Side-chain substitutions in a nanobody designed against a ferric uptake regulator

The target is a Fur family transcriptional regulator (ferric uptake regulator) from Cyclobacteriaceae, or possibly one domain of it.

Target sequence: MEKFKNILHVYGVRPNENRVLVLQLLTESKKAFSLCNLHQLFREKMDRTTVYRILILFTEKDILQKIPCTDGNLLFTLKTSNKEIINSPKFRCKCCQKVEVLPDLPVEYLNTLTGKNINPETIAIEGYCKDCHA

Starting nanobody, numbered sequentially along the chain: QVQLQESGGGLVQAGGSLRLSCAAAGRTSSLNFMGWFRQAPGKEREFVGTMHLIIGITYYADSVKGRFIISRDNAKNTVYLQMNSLKPEDTAVYYCAADENDLPYSKNMQYWGQGTQVTVSS

This is the structural model for those sequences.
């Protein structure tokens, strides 16, 4: 798809079919994925090493960010593209893995954190969305 | 929330072809998979094939690989099952299924159609 090839060029990544597919999935699904989950989805198309190298490349180029989860697995999601939304933590549903940008942290609360350079974009909150009742 | 309607079933001779359709309505934008399961009399429901609606990759049971082809329209609200080189063993009720999760080969799909009968005579 030409749109995703253009996005890869903007981030300094030479496009190919595999890279476009991974970018498309992460962009349109709005979910966090593990390497294992992505390997399963792409197993008819590319091997695990190819998936891993794409994820590392996209992370190095600031296309993706890593999100830790409480079970120790490392998840990947699209990095927030709007640079003005840096005070907004992310919510991740533990069941369906949907990722949502949450409202900004209150400025008064951030002001109580004097001497700490807090980046709310790196804050991930785990829970269950309305469609997933755990 | 999501309603699935199958069509295209019927009677066909062995070696023939048949095309099933499944139209999805409702809150379809959250779906990740649409596909097909089947159940023959006296047997458990079995996976036939699915398509990931975002990346277009298809997944098939070994028993149908090479004979069945899943496709979709541009709107992603309808998927098709093209069944070629049909065998009497393919006789079953075929169910459309859809899911919001990213687990290929899941037998626990969230949404199911009512089923359409496919009968392959020898």
């Amino acid at each position: 798809m030409e749109k995703f090839k253009n996005i890869l060029h903007v981030y300094g990544v030479r496009p190919n079919e595999n890279r476009v597919l991974v970018l498309q999935l992460l962009t349109e699904s709005k979910k966090a994925f593990s390497l294992c989950n992505l390997h399963q989805l792409f197993r008819e198309k590319m091997d695990r090493t190819t998936v891993y190298r794409i994820l590392i490349l996209f992370t190095e180029k600031d296309i993706l960010q890593k999100i830790p989860c409480t079970d120790g697995n490392l998840l990947f999601t699209l990095k927030t593209s709007n640079k003005e939304i840096i005070n907004s933590p992310k919510f991740r549903c533990k069941c369906c893995q949907k990722v949502e940008v949450l409202p900004d942290l209150p400025v008064e609360y951030l002001n109580t954190l004097t001497g700490k350079n807090i980046n709310p974009e790196t804050i991930a909150i785990e829970g269950y969305c309305k469609d997933c009742h755990a | 929330q999501v309603q699935l309607q199958e069509s295209g079933g019927g009677l066909v001779q062995a070696g023939g072809s048949l095309r099933l359709s499944c139209a999805a309505a409702g809150r379809t934008s959250s779906l990740n998979f649409m596909g097909w399961f089947r159940q023959a009399p006296g047997k458990e429901r079995e996976f036939v094939g699915t398509m990931h609606l975002i990346i277009g990759i298809t997944y098939y049971a070994d028993s149908v690989k090479g004979r069945f082809i899943i496709s979709r329209d541009n709107a992603k609200n309808t998927v098709y099952l093209q069944m070629n080189s049909l065998k009497p063993e393919d006789t079953a009720v075929y169910y459309c299924a859809a899911d919001e999760n990213d687990l290929p080969y899941s037998k626990n799909m969230q949404y199911w159609g009512q089923g359409t009968q496919v009968t392959v005579s020898s």

All structures and binding outcomes described here are computed predictions rather than measurements.

The first variant carries P104L in CDR3, where the binder's proline rests against target Q40 and L41. The substitution is predicted to improve binding, and the variant becomes the running best. The leucine keeps the contact with Q40 but not with L41, so its own packing does not explain the gain. Removing proline may let the loop settle differently, since neighbouring Y105 now hydrogen-bonds to target R43 instead of E44.

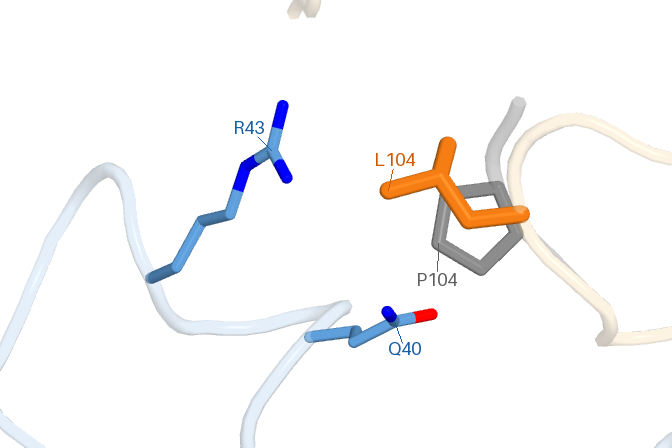
P104L beside target Q40 and R43, with the old side chain in gray, the new one in orange and target residues in blue. In every panel, a dashed line is a polar contact in that particular model; some don't hold up in repeat predictions, and the text doesn't count them.

The next variant combines H52N in CDR2 with N101R, L104V and Y105R in CDR3. Binder H52 lightly brushes target L25 and L41, N101 grazes K31 and K98, L104 lies against Q40, and Y105 hydrogen-bonds to R43. Predicted affinity falls sharply. No reliable binding arrangement emerges, so the cause cannot be assigned, although an arginine at 105 could be repelled by target R43.

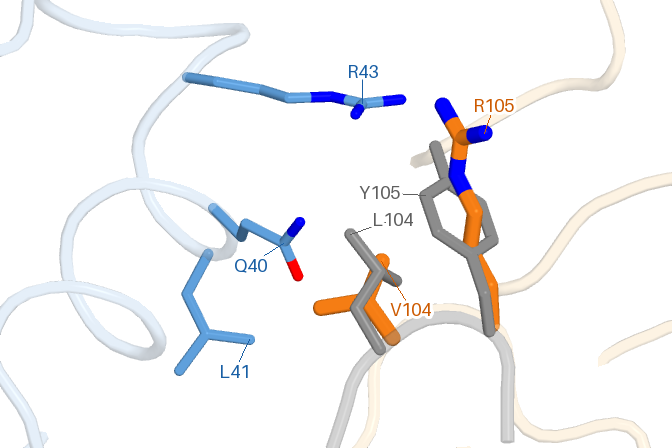
L104V and Y105R overlaid on the earlier pose, with target Q40, L41 and R43.

In CDR1, N32S shortens an asparagine that makes only glancing contact with target K31. The calculation favors this change, which joins P104L in the running best. The serine forms a hydrogen bond to K31, probably because its small hydroxyl can take up a bonding position that the longer amide cannot.

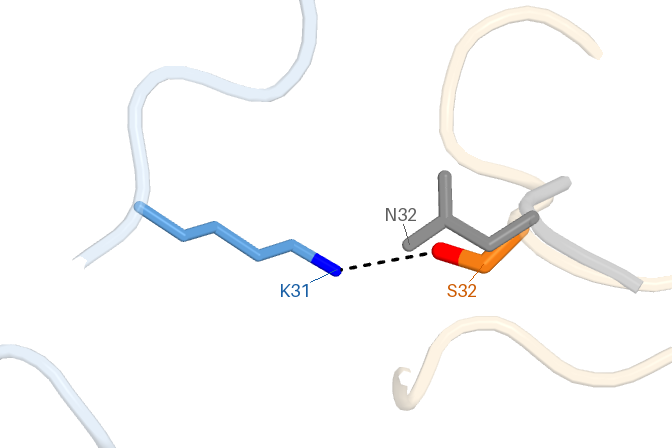
N32S beside target K31.

I57F, Y59R, D102W and Y105W are then introduced together. In CDR2, I57 lies against target F42 and K45, while Y59 hydrogen-bonds to the L41 backbone and contacts L41 and E44. In CDR3, D102 forms a salt bridge with target K31, touches target F33 and makes a backbone hydrogen bond to N37, while Y105 engages R43. The predicted effect is strongly negative, and the binder can no longer be placed with confidence. Losing polar anchors in both loops while adding bulk is a plausible cause.

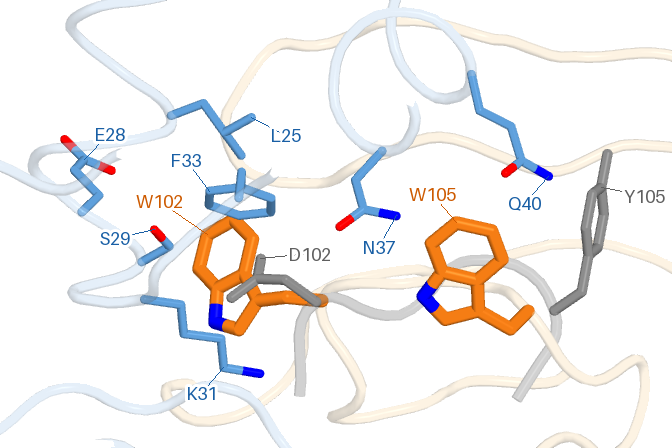
D102W and Y105W among target residues including K31, F33, N37 and Q40.

Another variant rewrites a continuous stretch of CDR3 with D102N, L103H, L104V and Y105F. Beforehand, D102 pairs with target K31, L103 contacts C96 and K98, L104 only skims Q40 and R43, and Y105 hydrogen-bonds to R43. The combination is strongly disfavored by the calculation. N102 retains its contacts with target F33 and N37 but lacks the salt bridge, H103 merely brushes N37, and F105 touches R43 without bonding to it. V104 meets Q40 and L41, and binder R27 gains a salt bridge with target D131, while Y59 leaves E44. The lost polar interactions may outweigh these gains, but no single substitution is isolated.

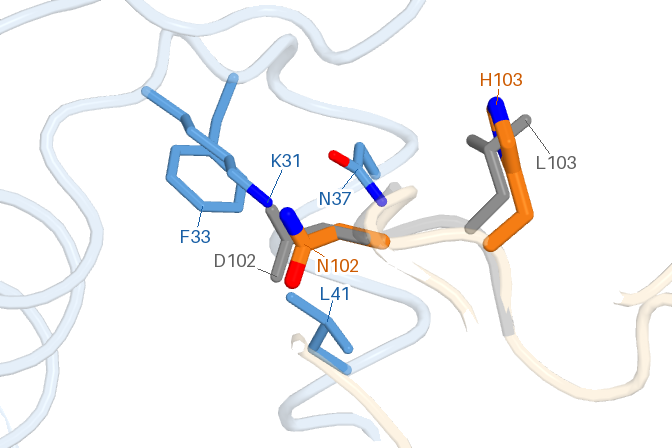
D102N and L103H with target K31, F33, N37 and L41.

L104F places an aromatic ring where the leucine sits loosely beside target Q40 and R43. It is predicted to impair binding. The phenylalanine hardly reaches Q40, and the hydrogen bonds from binder S32 to target K31 and from D102 to N37 disappear, while L103 trades target C96 for N37. The larger ring seems to disturb the surrounding interface without adding useful packing.

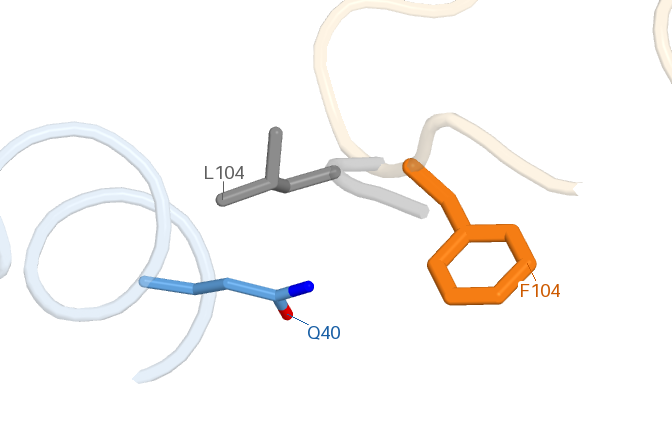
L104F beside target Q40.

The following variant joins I54V and Y59R to D102M and Y105M. Binder I54 nestles among target Q24, L25, E28 and S29, with a backbone hydrogen bond to Q24, and Y59, D102 and Y105 bond to target L41, K31 and R43, respectively. Predicted affinity drops steeply, and the modelled complex is too uncertain for new contacts to be read. Methionine can replace neither the aspartate's charge nor the tyrosine's hydroxyl, which may contribute alongside the CDR2 changes.

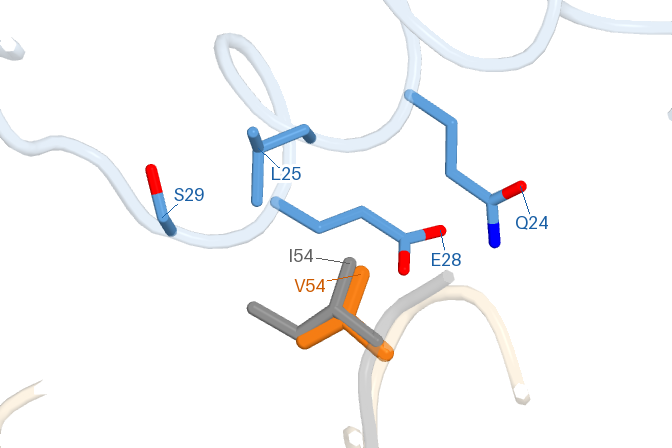
I54V overlaid on the earlier pose, with target Q24, L25, E28 and S29.

I57V is next combined with L103D, L104P and Y105S. The outgoing I57 contacts target F42 and K45, L103 contacts C96 and K98, L104 lies near Q40 and R43, and Y105 both touches and bonds to R43. This set is predicted to impair binding severely. V57 only grazes target L41, while the altered CDR3 residues converge on Q40, with D103 and S105 hydrogen-bonding to it and P104 resting against it. Binder R27 gains target D131 and Y59 gains R43, but D102 loses its bond to N37. The new polar contacts may be poor compensation for the packing supplied by isoleucine and tyrosine.

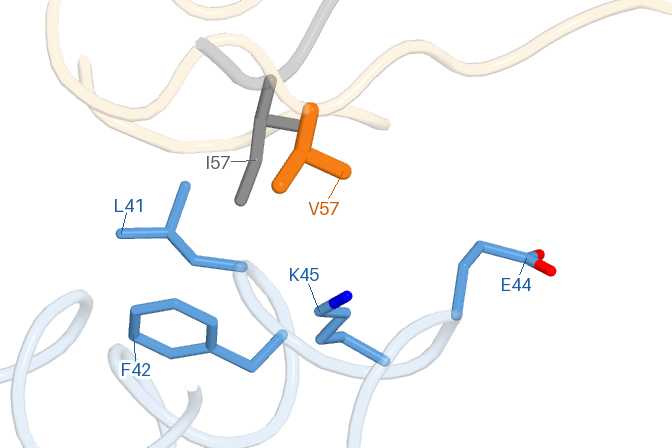
I57V with target L41, F42, E44 and K45.

On its own, I54T puts a smaller, more polar residue in place of the isoleucine that covers Q24, L25, E28 and S29 on a target helix. The predicted effect is negative. Threonine preserves the backbone hydrogen bond to Q24 but packs only against L25. Elsewhere, binder N101 picks up target K98 and Y59 loses E44. The backbone bond appears insufficient without the broad nonpolar coverage of isoleucine.

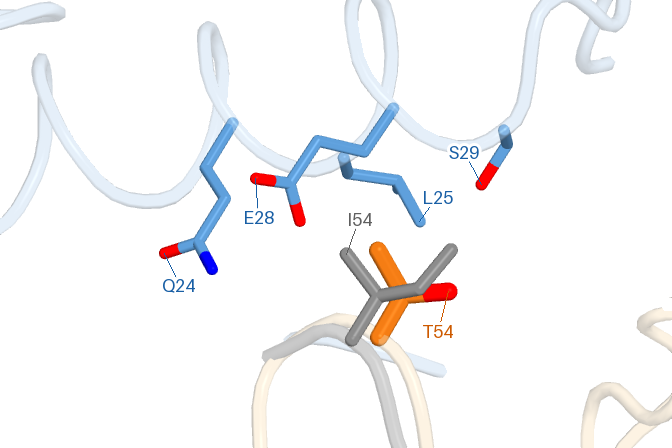
I54T with target Q24, L25, E28 and S29.

L103H, now made alone, replaces the leucine that lies against target C96 and K98. Predicted affinity is essentially unchanged, and the running best keeps its leucine. The histidine just reaches target N37, and the contacts of binder I57 with K45 and Y59 with E44 lapse. These contacts, like the leucine's own, seem to contribute little, which suggests that L103H was not the main liability in the earlier CDR3 combination.

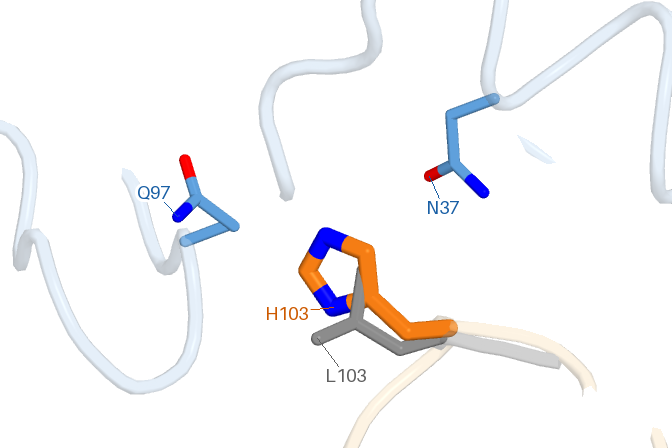
L103H with target N37 and Q97.

The next variant spans all three CDRs with S32I, I55L, I57H and D102L. Binder S32 hydrogen-bonds to target K31, I55 rests against target L25 and F42, I57 lies against F42 and K45, and D102 pairs with K31 while also contacting target F33 and N37. The calculation heavily disfavors this set. No dependable model of the complex results, so the new contacts are unknown. Neither isoleucine at 32 nor leucine at 102 can offer target K31 a polar side chain, which may contribute, though the CDR2 substitutions could also be responsible.

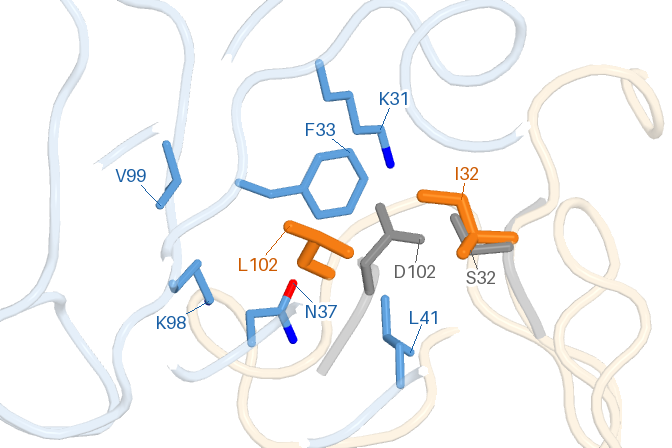
D102L and S32I overlaid on the earlier pose, among target residues including K31, F33, N37 and L41.

L103E exchanges the CDR3 leucine that contacts target C96 and K98 for an acidic residue. The predicted effect is about neutral, and the substitution is not carried forward. Like histidine at this position, glutamate makes only faint contact with target N37, and binder Y59 again leaves E44. Tolerance of such different side chains suggests that position 103 is peripheral to the interaction.

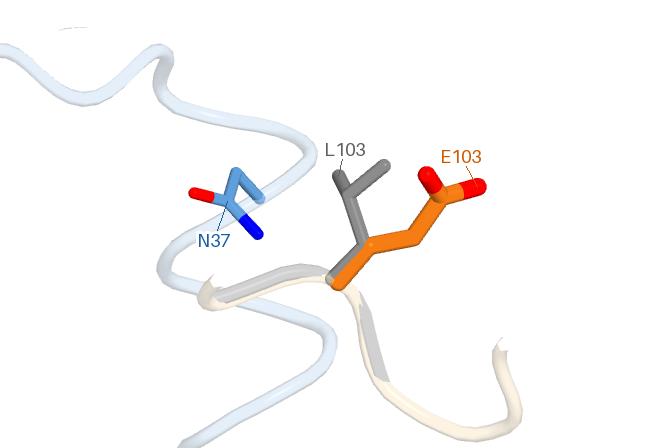
L103E beside target N37.

D102S removes the carboxylate from the residue that pairs with target K31, lies against target F33 and makes a backbone bond to N37. Predicted affinity falls. The serine has no persistent contact with the target. Binder K65 gains a salt bridge with target E44 as Y59 leaves it, N101 reaches C96, and L103 moves from C96 to target F33. These rearrangements apparently fail to replace the aspartate, whose charge complements target K31.

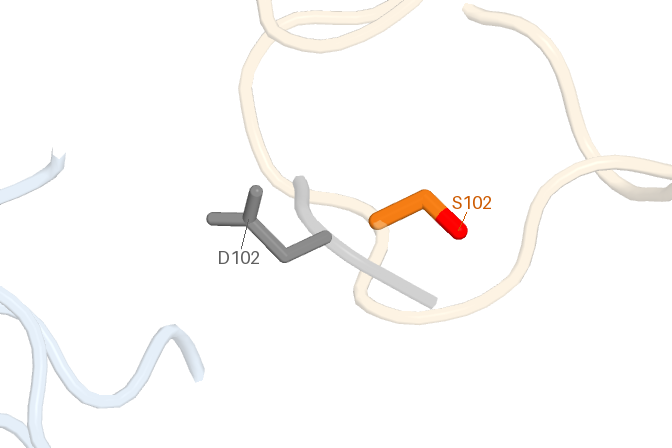
D102S, with the earlier binder overlaid on the new pose and no target residue near enough to appear.

Y59R, previously seen only in combinations, is now the sole change. The tyrosine hydrogen-bonds to the backbone of target L41 and rests against L41 and E44. The calculation strongly disfavors the variant. Arginine finds no lasting partner, despite the nearby acidic E44. The binder also loses the contacts of I57 with target K45, D102 with N37 and L103 with C96, although R27 pairs with D131. The tyrosine's rigid ring and hydroxyl probably help seat the whole binder, and its loss could account for much of the decline in the earlier variants containing Y59R.

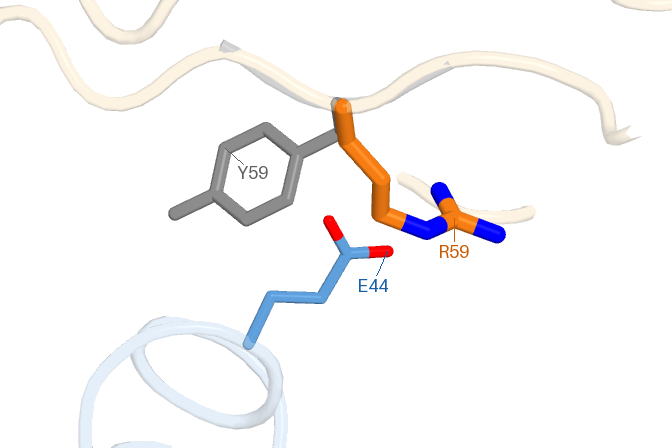
Y59R beside target E44.

A further variant combines F33L in CDR1 with E100Y, L104P and Q110R in CDR3. Binder F33 contacts target L41, E100 makes a backbone hydrogen bond to K31, L104 skims Q40 and R43, and Q110 has no stable partner. Predicted affinity rises, and this variant becomes the running best, keeping S32 and restoring the original proline at 104. Y100 retains the backbone bond and adds packing against target D131, R110 touches C132 and hydrogen-bonds to its backbone, and P104 meets Q40 and L41. Binder R27 and S30 also engage D131, and framework K65 pairs with E44. Meanwhile, L33 makes no steady contact, and packing is lost between I54 and target Q24, Y59 and E44, and L103 and C96. Extending the interface toward the target's C-terminal end is a likely source of the gain, though the credit belongs to the set as a whole.

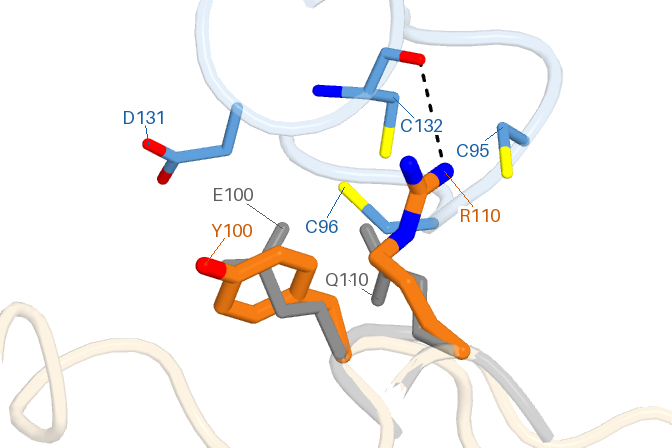
E100Y and Q110R with target C95, C96, D131 and C132.

On this background, S32Y enlarges the serine that hydrogen-bonds to target K31. The predicted effect is large and negative. Tyrosine bonds instead to the backbone of target S29 and lies against S29 and K31, while binder R110 loses its packing against C132. With serine favored over both asparagine and tyrosine, the site appears to suit a small residue that can bond directly to K31.

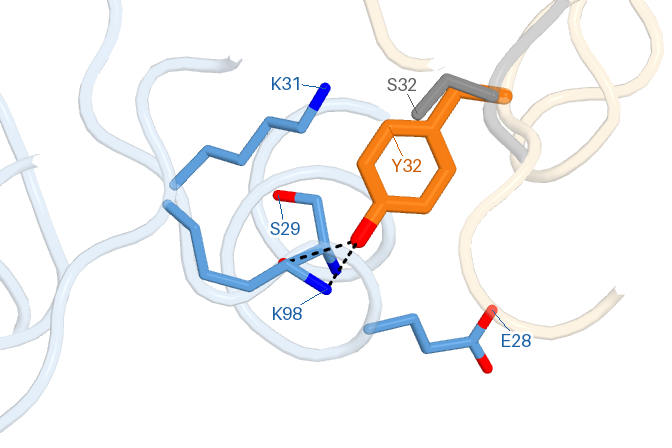
S32Y with target E28, S29, K31 and K98.

The best design overall thus differs from the start by N32S, F33L, E100Y and Q110R. It is predicted to bind far better than the starting nanobody, and its interface is modelled with confidence.

Final sequence: QVQLQESGGGLVQAGGSLRLSCAAAGRTSSLSLMGWFRQAPGKEREFVGTMHLIIGITYYADSVKGRFIISRDNAKNTVYLQMNSLKPEDTAVYYCAADYNDLPYSKNMRYWGQGTQVTVSS

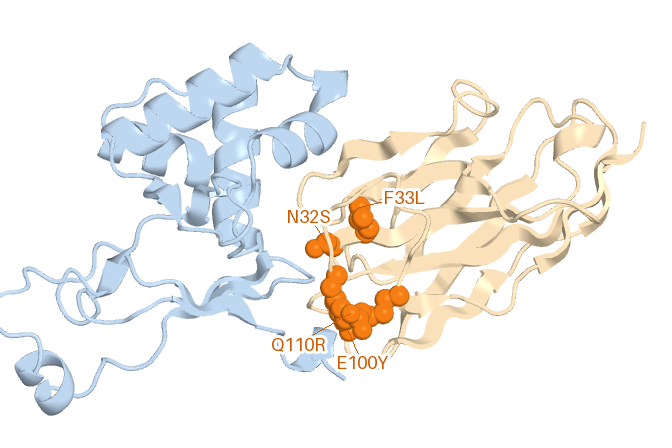
The final complex, with the target in pale blue, the binder in pale orange and side chains that differ from the start as orange spheres.

Against this target, the predictions favor a binder whose CDR2 lays nonpolar side chains across the helical surface around target L25, L41 and F42. Single substitutions support tyrosine at binder position 59, bonded to the L41 backbone, and isoleucine at 54, while I55 and I57 add packing that is never tested separately. Around target K31, the favored residues are a small hydrogen-bonding serine at 32 and an acidic aspartate at 102. Tyrosine at 100 and arginine at 110 reach target D131 and C132, and are favored as part of a set with L33 and P104.

Position 103 tolerates leucine, histidine or glutamate, and both leucine and proline appear at 104 in favored designs. The calculations argue against arginine at 59, tyrosine at 32, phenylalanine at 104, and small polar replacements at 54 or 102. Every combination that replaces Y105 is also disfavored, although its individual role remains unresolved. Predicted binding is best served by preserving the CDR2 packing and the bonds to K31 while adding contacts at their edges.